# Tuning a minibinder against tetratricopeptide repeat protein 33

The target was metazoan tetratricopeptide repeat protein 33.

Target sequence: MASFGWKRKVGEKVSKTTVQQFEKDSEQADNEDVEKEGVDWLHVIKRRREVLLEDCAAKSKRLKDEGMLLAEQGRNWEALKRWDEAIQLTPDDAVLYEMKSQVLITLQEVFLAVQSAEMATRLRPLWWEAWQTLGRAQLSLGEVELIR

Starting binder: MFTEEDVDRALSIIMGYLVEVYDYLRERFREAFRRGDREGMRRAHREKLIIIALLGFISKNEEEVKEALRELLRRLE

Predicted structure:
């Protein structure tokens, strides 16, 4: 009875006092081993996540800088591509959205420019350049949608 | 006694309220668009620009605004 698999033997509830004592000891030992392995695995998973986040931040910064250089050369669509890749890695970096909005205004993509600038202001509401860029994007939107 | 933390909180309240007004004006614009109300669209758009200007002014002049808030709170003591 007590040598049954846990599920099978639970249905019979064999000799609760003795079997329960033996199952307790066995479950305690198994649980301790599982808990030790579980704790070890959790530490490994957490450490790997931290390493992956550092890689994402470093790669995002490189992509941000590449996009800036491309934009300075007037290669605006390529700059946007780099910043979109950077955003996938660090979606809370307000600078990416603000730079993207500025280039989108230049390309006359006014709806996308407003959307991107709004994200920058949401992420950093005390960053006045983000509000300035949103204002420029909204002015451009008015020229397209309301005046014309 | 009002502290520097209270000044920071006052600024956060102002910014948060103005952002809520901006969001309200976005919705008002969308509602006017659905109705075909071009004057309502134009008005909501203009008011959005005014709110953006206020948010930009406060953000750019953060220390001056905090100093004014500090003085106002001091007068309540």
């Amino acid at each position: 009875m007590a040598s049954f698999g846990w599920k099978r033997k639970v249905g019979e509830k064999v000799s609760k006092t003795t079997v329960q004592q033996f199952e307790k000891d066995s479950e305690q030992a198994d649980n301790e081993d599982v808990e030790k392995e579980g704790v070890d695995w959790l530490h490994v998973i957490k450490r790997r996540r931290e390493v992956l986040l550092e890689d994402c931040a470093a790669k995002s910064k490189r992509l941000k800088d590449e996009g800036m250089l491309l934009a300075e050369q007037g290669r605006n669509w390529e700059a946007l591509k780099r910043w979109d890749e950077a955003i996938q890695l660090t979606p809370d970096d307000a600078v990416l959205y603000e730079m993207k909005s500025q280039v989108l205004i230049t390309l006359q993509e006014v709806f996308l420019a407003v959307q991107s600038a709004e994200m920058a202001t949401r992420l950093r509401p005390l960053w006045w350049e983000a509000w300035q860029t949103l204002g420029r994007a909204q002015l451009s939107l008015g020229e397209v949608e309301l005046i014309r | 006694m009002f502290t520097e933390e209270d000044v920071d909180r006052a600024l956060s309240i102002i910014m948060g309220y103005l952002v809520e007004v901006y969001d309200y004006l976005r919705e008002r614009f969308r509602e006017a668009f659905r109705r075909g109300d071009r004057e309502g669209m134009r008005r909501a758009h203009r008011e959005k620009l005014i709110i953006i200007a206020l948010l930009g002014f406060i953000s750019k002049n953060e220390e001056e605004v905090k100093e004014a808030l500090r003085e106002l709170l001091r007068r309540l003591e």

All structures and binding outcomes here were predicted by computation, and none was measured.

## Around target Q138

The first design changed the binder's Y to R at position 22 and K to R at position 48. It was predicted to destabilize the complex greatly relative to the reference, meaning the best design so far, initially the starting binder. Y22, on the first helix, had hydrogen-bonded to target E118 and Q138 and packed against L134, while K48, on the second, only grazed Q138. No reliable pose emerged, but losing a ring that served both polar and nonpolar partners was a plausible cause.

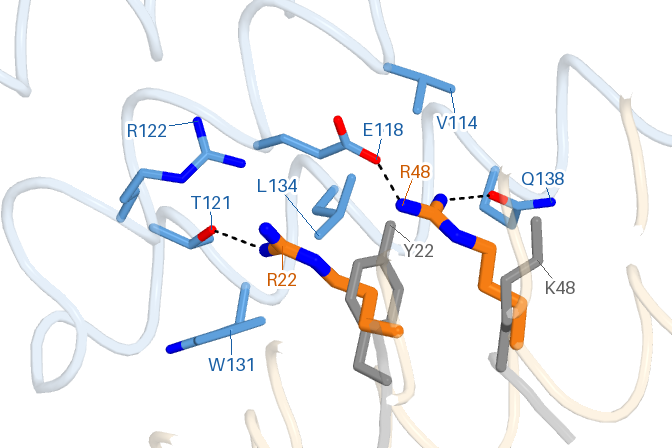
Y to R at 22 and K to R at 48 near target E118, L134 and Q138, with old side chains gray, new ones orange and target residues blue. Here and below, any dashes link polar atoms that lie close in one sampled model; the discussion ignores those that don't recur across predictions.

Substituting L to F at position 11 and I to L at position 52 gave a poorer predicted binder. F11 barely reached target L126, which leucine had packed against. L52 kept isoleucine's contacts with target L134, G135 and Q138 and added W131, yet binder S59 lost its hydrogen bond to the target's P125 backbone and Y22 its packing on E118. An added contact did not guarantee a better fit.

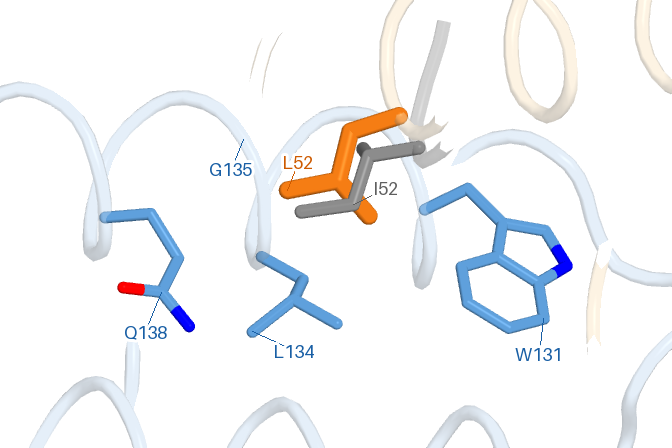
I to L at 52, with target W131, L134, G135 and Q138.

With Y to T at position 22 and L to Y at position 55, the modelled interface deteriorated sharply. The binder could not be placed confidently. Threonine was probably too short to span target E118 and Q138, and tyrosine may have crowded target W131, where L55 had rested.

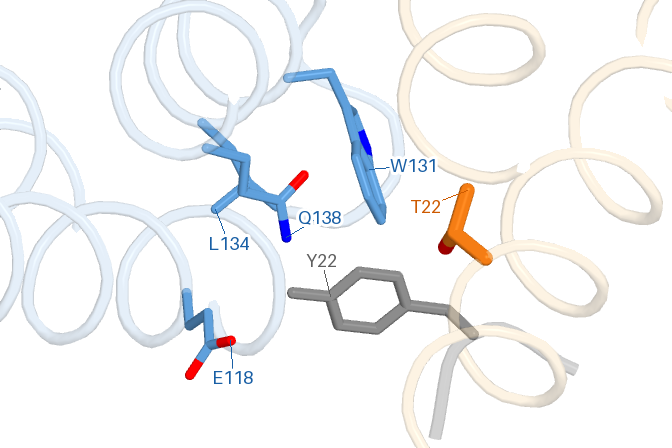
Y to T at 22, with target E118, W131, L134 and Q138.

The pairing of R to N at position 38 with K to R at position 48 was expected to hurt. Binder R38 had hydrogen-bonded to the backbone of target L146, whereas the shorter asparagine made no lasting contact. R48, like lysine, merely brushed target Q138, and binder R26 stopped packing on E118.

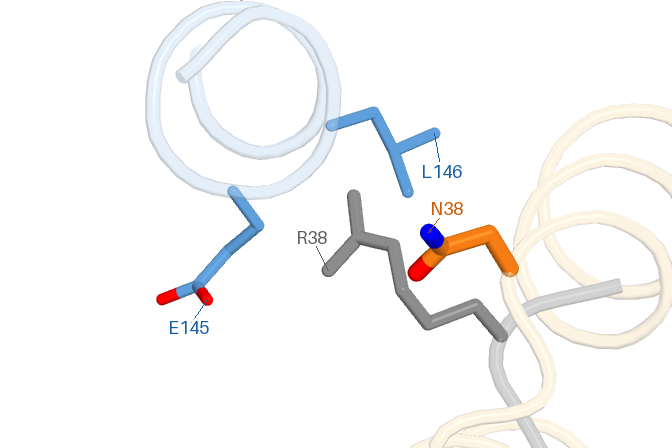
R to N at 38, with target E145 and L146.

## Target W131 and its surroundings

A design with R to K at position 26 and L to A at position 55 was superior by the score. K26 preserved the salt bridge to target E118 and still lay near the like charge of R122. A55 still packed on target W131, and binder M15 and I52 now joined it, although S59 lost its backbone hydrogen bond. The smaller side chain may have let the helices settle around the tryptophan, but neither substitution was tested alone. Both were carried into the new reference.

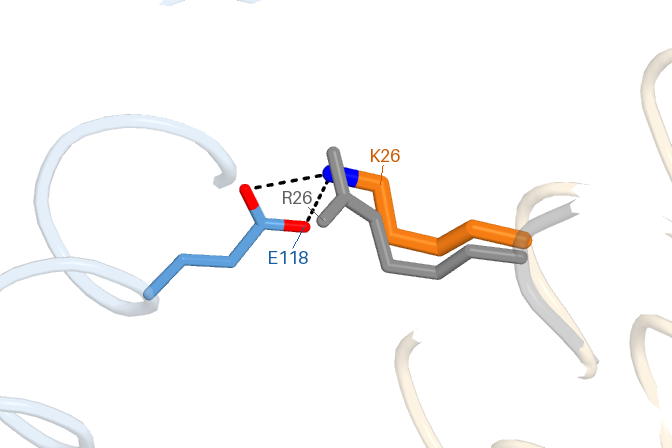
R to K at 26, with target E118.

Changing A to H at position 55 and K to R at position 60 was predicted to destabilize the complex severely. A55 and K60 had lain against target W131 and W128, respectively, and the variant had no dependable pose. As with tyrosine, a ring at 55 may have been too bulky.

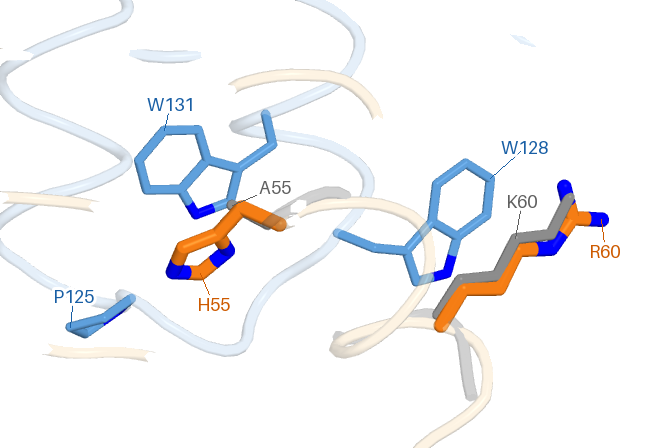
A to H at 55 and K to R at 60, with target P125, W128 and W131.

I to Y at position 52, together with K to E at position 60, made a far poorer predicted binder. Again the placement was uncertain. I52 had nestled against target G135, between W131, L134 and Q138, in a hollow that tyrosine probably overfilled. Glutamate also removed the long, positively charged chain beside target W128.

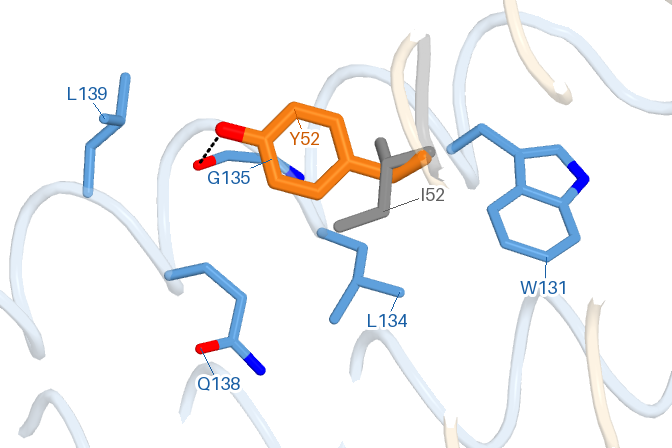
I to Y at 52, with target W131, L134, G135 and Q138.

The modelled interface deteriorated markedly after L to W at position 11 and D to N at position 23. Like phenylalanine before it, W11 scarcely touched target L126. Binder D23 had formed a salt bridge with target R122 in the reference, which neutral asparagine could not maintain.

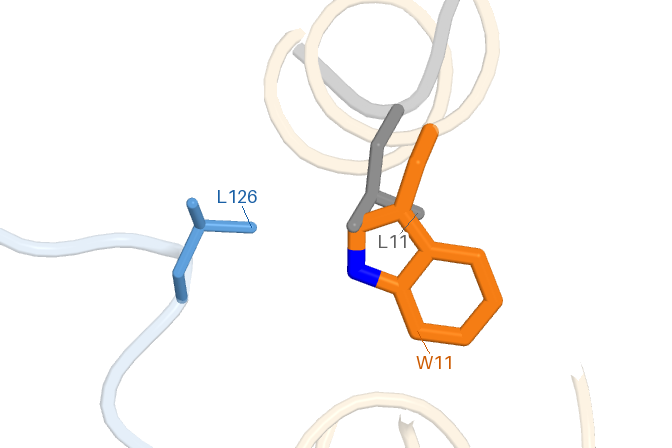
L to W at 11, with target L126.

## From target L139 to L146

Substituting R to E at position 38 and M to H at position 41 was expected to hurt. R38 had only skimmed target E145 and R148 in this reference, and glutamate made no stable contact. H41 gave up methionine's packing on target L146, and binder F29 and H45 lost that leucine too, suggesting that a small hydrophobic cluster had come apart.

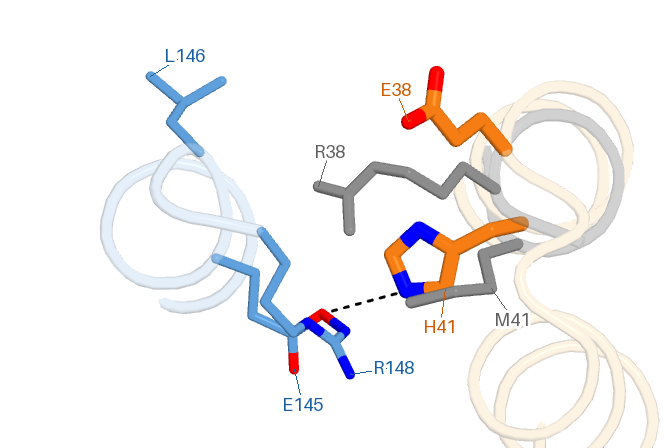
R to E at 38 and M to H at 41, with target E145, L146 and R148.

The design carrying R to S at position 42 and L to F at position 49 was far inferior by the score. Serine lost a marginal contact with target L146. F49 kept leucine's contact with target L139 and added Q138, but binder M15, M41 and H45 lost packing on W131, L146 and Q138, respectively. The ring may have wedged the surfaces apart.

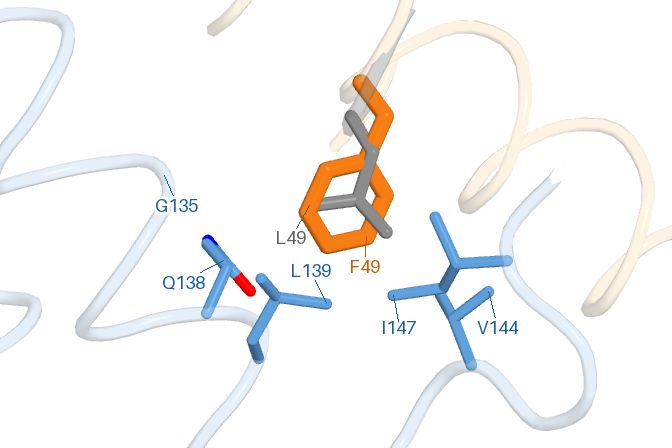
L to F at 49, with target G135, Q138 and L139.

Combining R to D at position 38 with L to Y at position 49 was predicted to destabilize the complex strongly. D38 had no consistent partner, Y49 packed on target G135 instead of L139, and binder M41 and H45 both left L146. Both aromatic residues at 49 thus accompanied disrupted packing nearby.

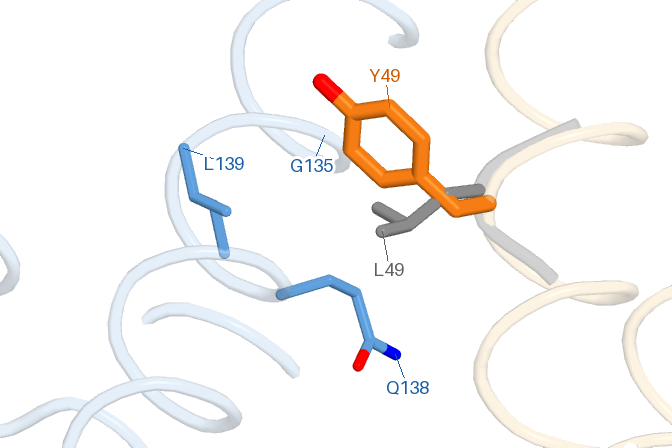
L to Y at 49, with target G135, Q138 and L139.

## The target's L126 loop and Q138

The modelled interface improved with S to A at position 59 and K to R at position 66. S59 had already lost its hydrogen bond, and alanine kept the same packing on target L126 and W128. Being nonpolar and helix-favoring, it may have suited that spot better. R66 lightly touched target L126, where lysine had made no regular contact. The pair entered the reference.

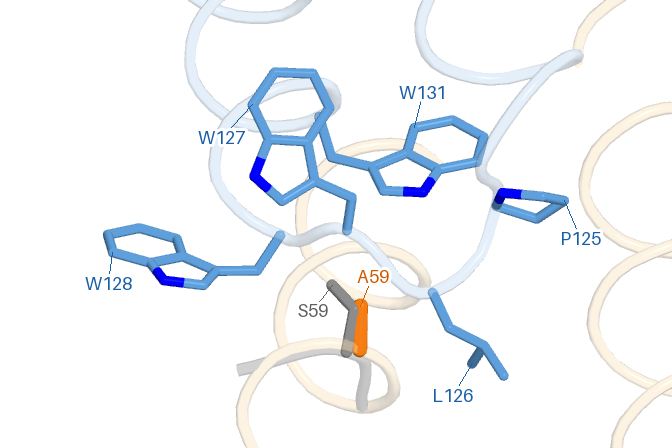
S to A at 59, with target L126 and W128.

E to A at position 27 and K to M at position 48 yielded a better predicted binder. Neither residue at 27 engaged the target. K48 had by now hydrogen-bonded to target Q138, which methionine only grazed, but binder H45 gained hydrogen bonds to both the side chain and backbone of Q138. Removing lysine may have freed the glutamine for histidine, although A27 could also have contributed. This design became the reference.

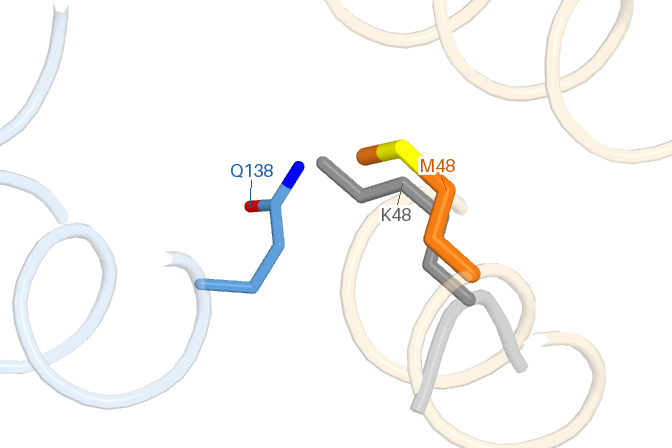
K to M at 48, with target Q138.

## Along the binder's first helix

Changing S to A at position 12 and V to M at position 19 left the score about level. Position 12 stayed clear of the target. M19 retained valine's packing on target R122 and W131 and also reached P125, to no evident benefit, so the reference stood.

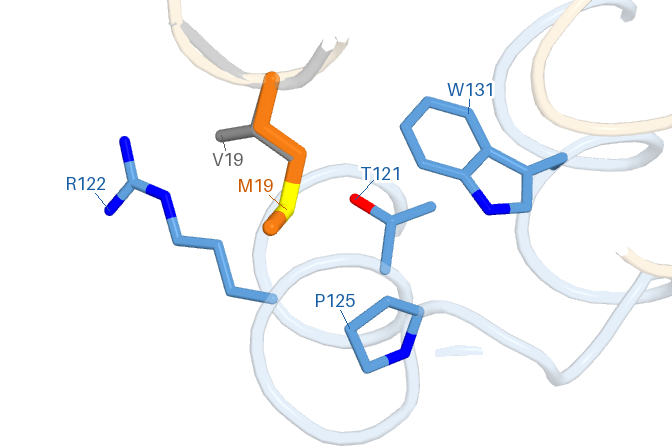
V to M at 19, with target R122, P125 and W131.

R to W at position 30 and L to F at position 72 were expected neither to help nor to hurt. Unlike arginine, W30 packed on target F111, and binder R42 gained a hydrogen bond to the L146 backbone. Position 72, on the second helix, remained out of contact. The new contacts did not explain the flat result, and neither substitution was kept.

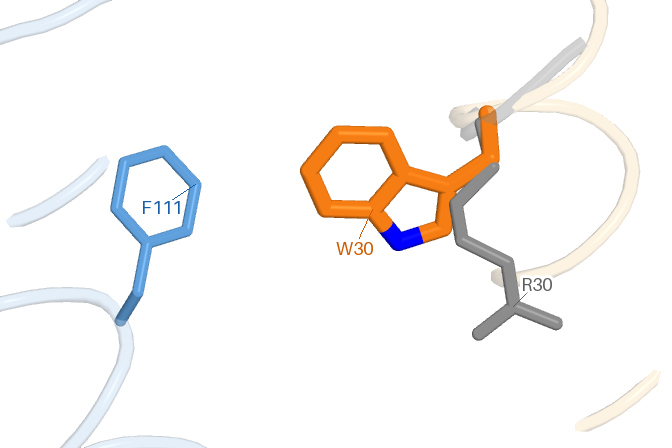
R to W at 30, with target F111.

When V to M at position 19 came with R to E at position 28, predicted binding was essentially unchanged. M19 again added target P125, and position 28 engaged nothing on the target with either charge. Methionine appeared merely tolerated, and the reference kept valine.

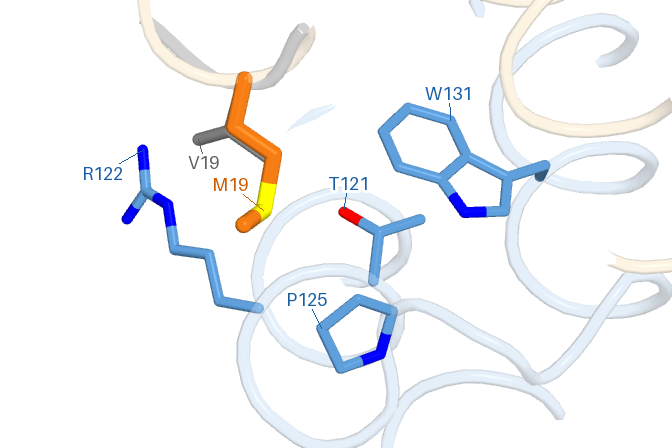
V to M at 19, with target R122, P125 and W131.

A design with Y to E at position 22 and F to M at position 29 was much inferior by the score. E22 still hydrogen-bonded to target Q138 and packed on L134, but faced E118 with a like charge instead of a hydrogen bond. Binder D23 also came near E118, probably adding repulsion. M29 lost phenylalanine's packing on target L146 and only brushed L141. Binder H45 lost its side-chain hydrogen bond and packing with Q138, and R38 a hydrogen bond to the E145 backbone.

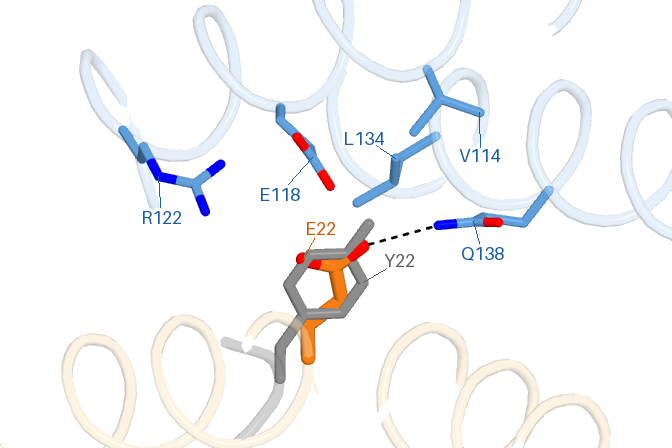
Y to E at 22, with target E118, L134 and Q138.

## The whole interface

The best design carried K26, A27, M48, A55, A59 and R66, and was a far better predicted binder than the start, with a confidently modelled interface.

Final binder: MFTEEDVDRALSIIMGYLVEVYDYLKARFREAFRRGDREGMRRAHREMLIIIALAGFIAKNEEEVREALRELLRRLE

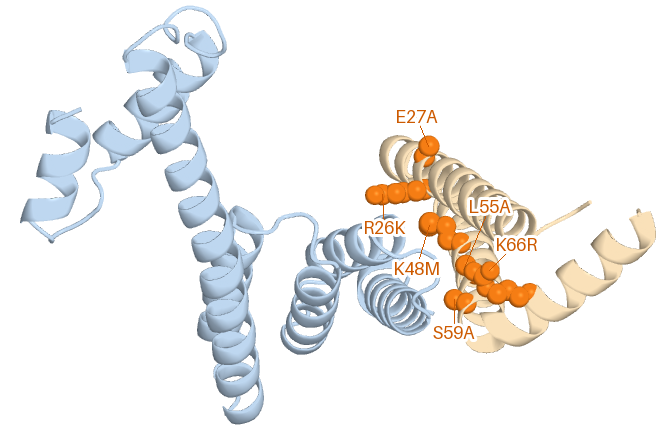
The final complex, with the target pale blue, the binder pale orange and side chains that differ from the start as orange spheres.

Because substitutions came in pairs, preferences at single positions are inferences. The predictions favor compact nonpolar packing around target W131, L126 and W128, supplied by binder M15, V19, I52, A55 and A59, with K60 alongside W128. They favor leucine at binder position 49 against target L139, and hydrophobic F29 and M41 around L146, with the long R38 reaching the nearby backbone.

For polar contacts, the models favor binder Y22 bridging target E118 and Q138, H45 bonding to Q138 with an uncharged neighbor at 48, a positive residue at 26 for E118, and a negative one at 23 for R122. They argue against replacing Y22, bringing acids near target E118, shortening binder R38, or putting rings at binder positions 11, 49, 52 and 55.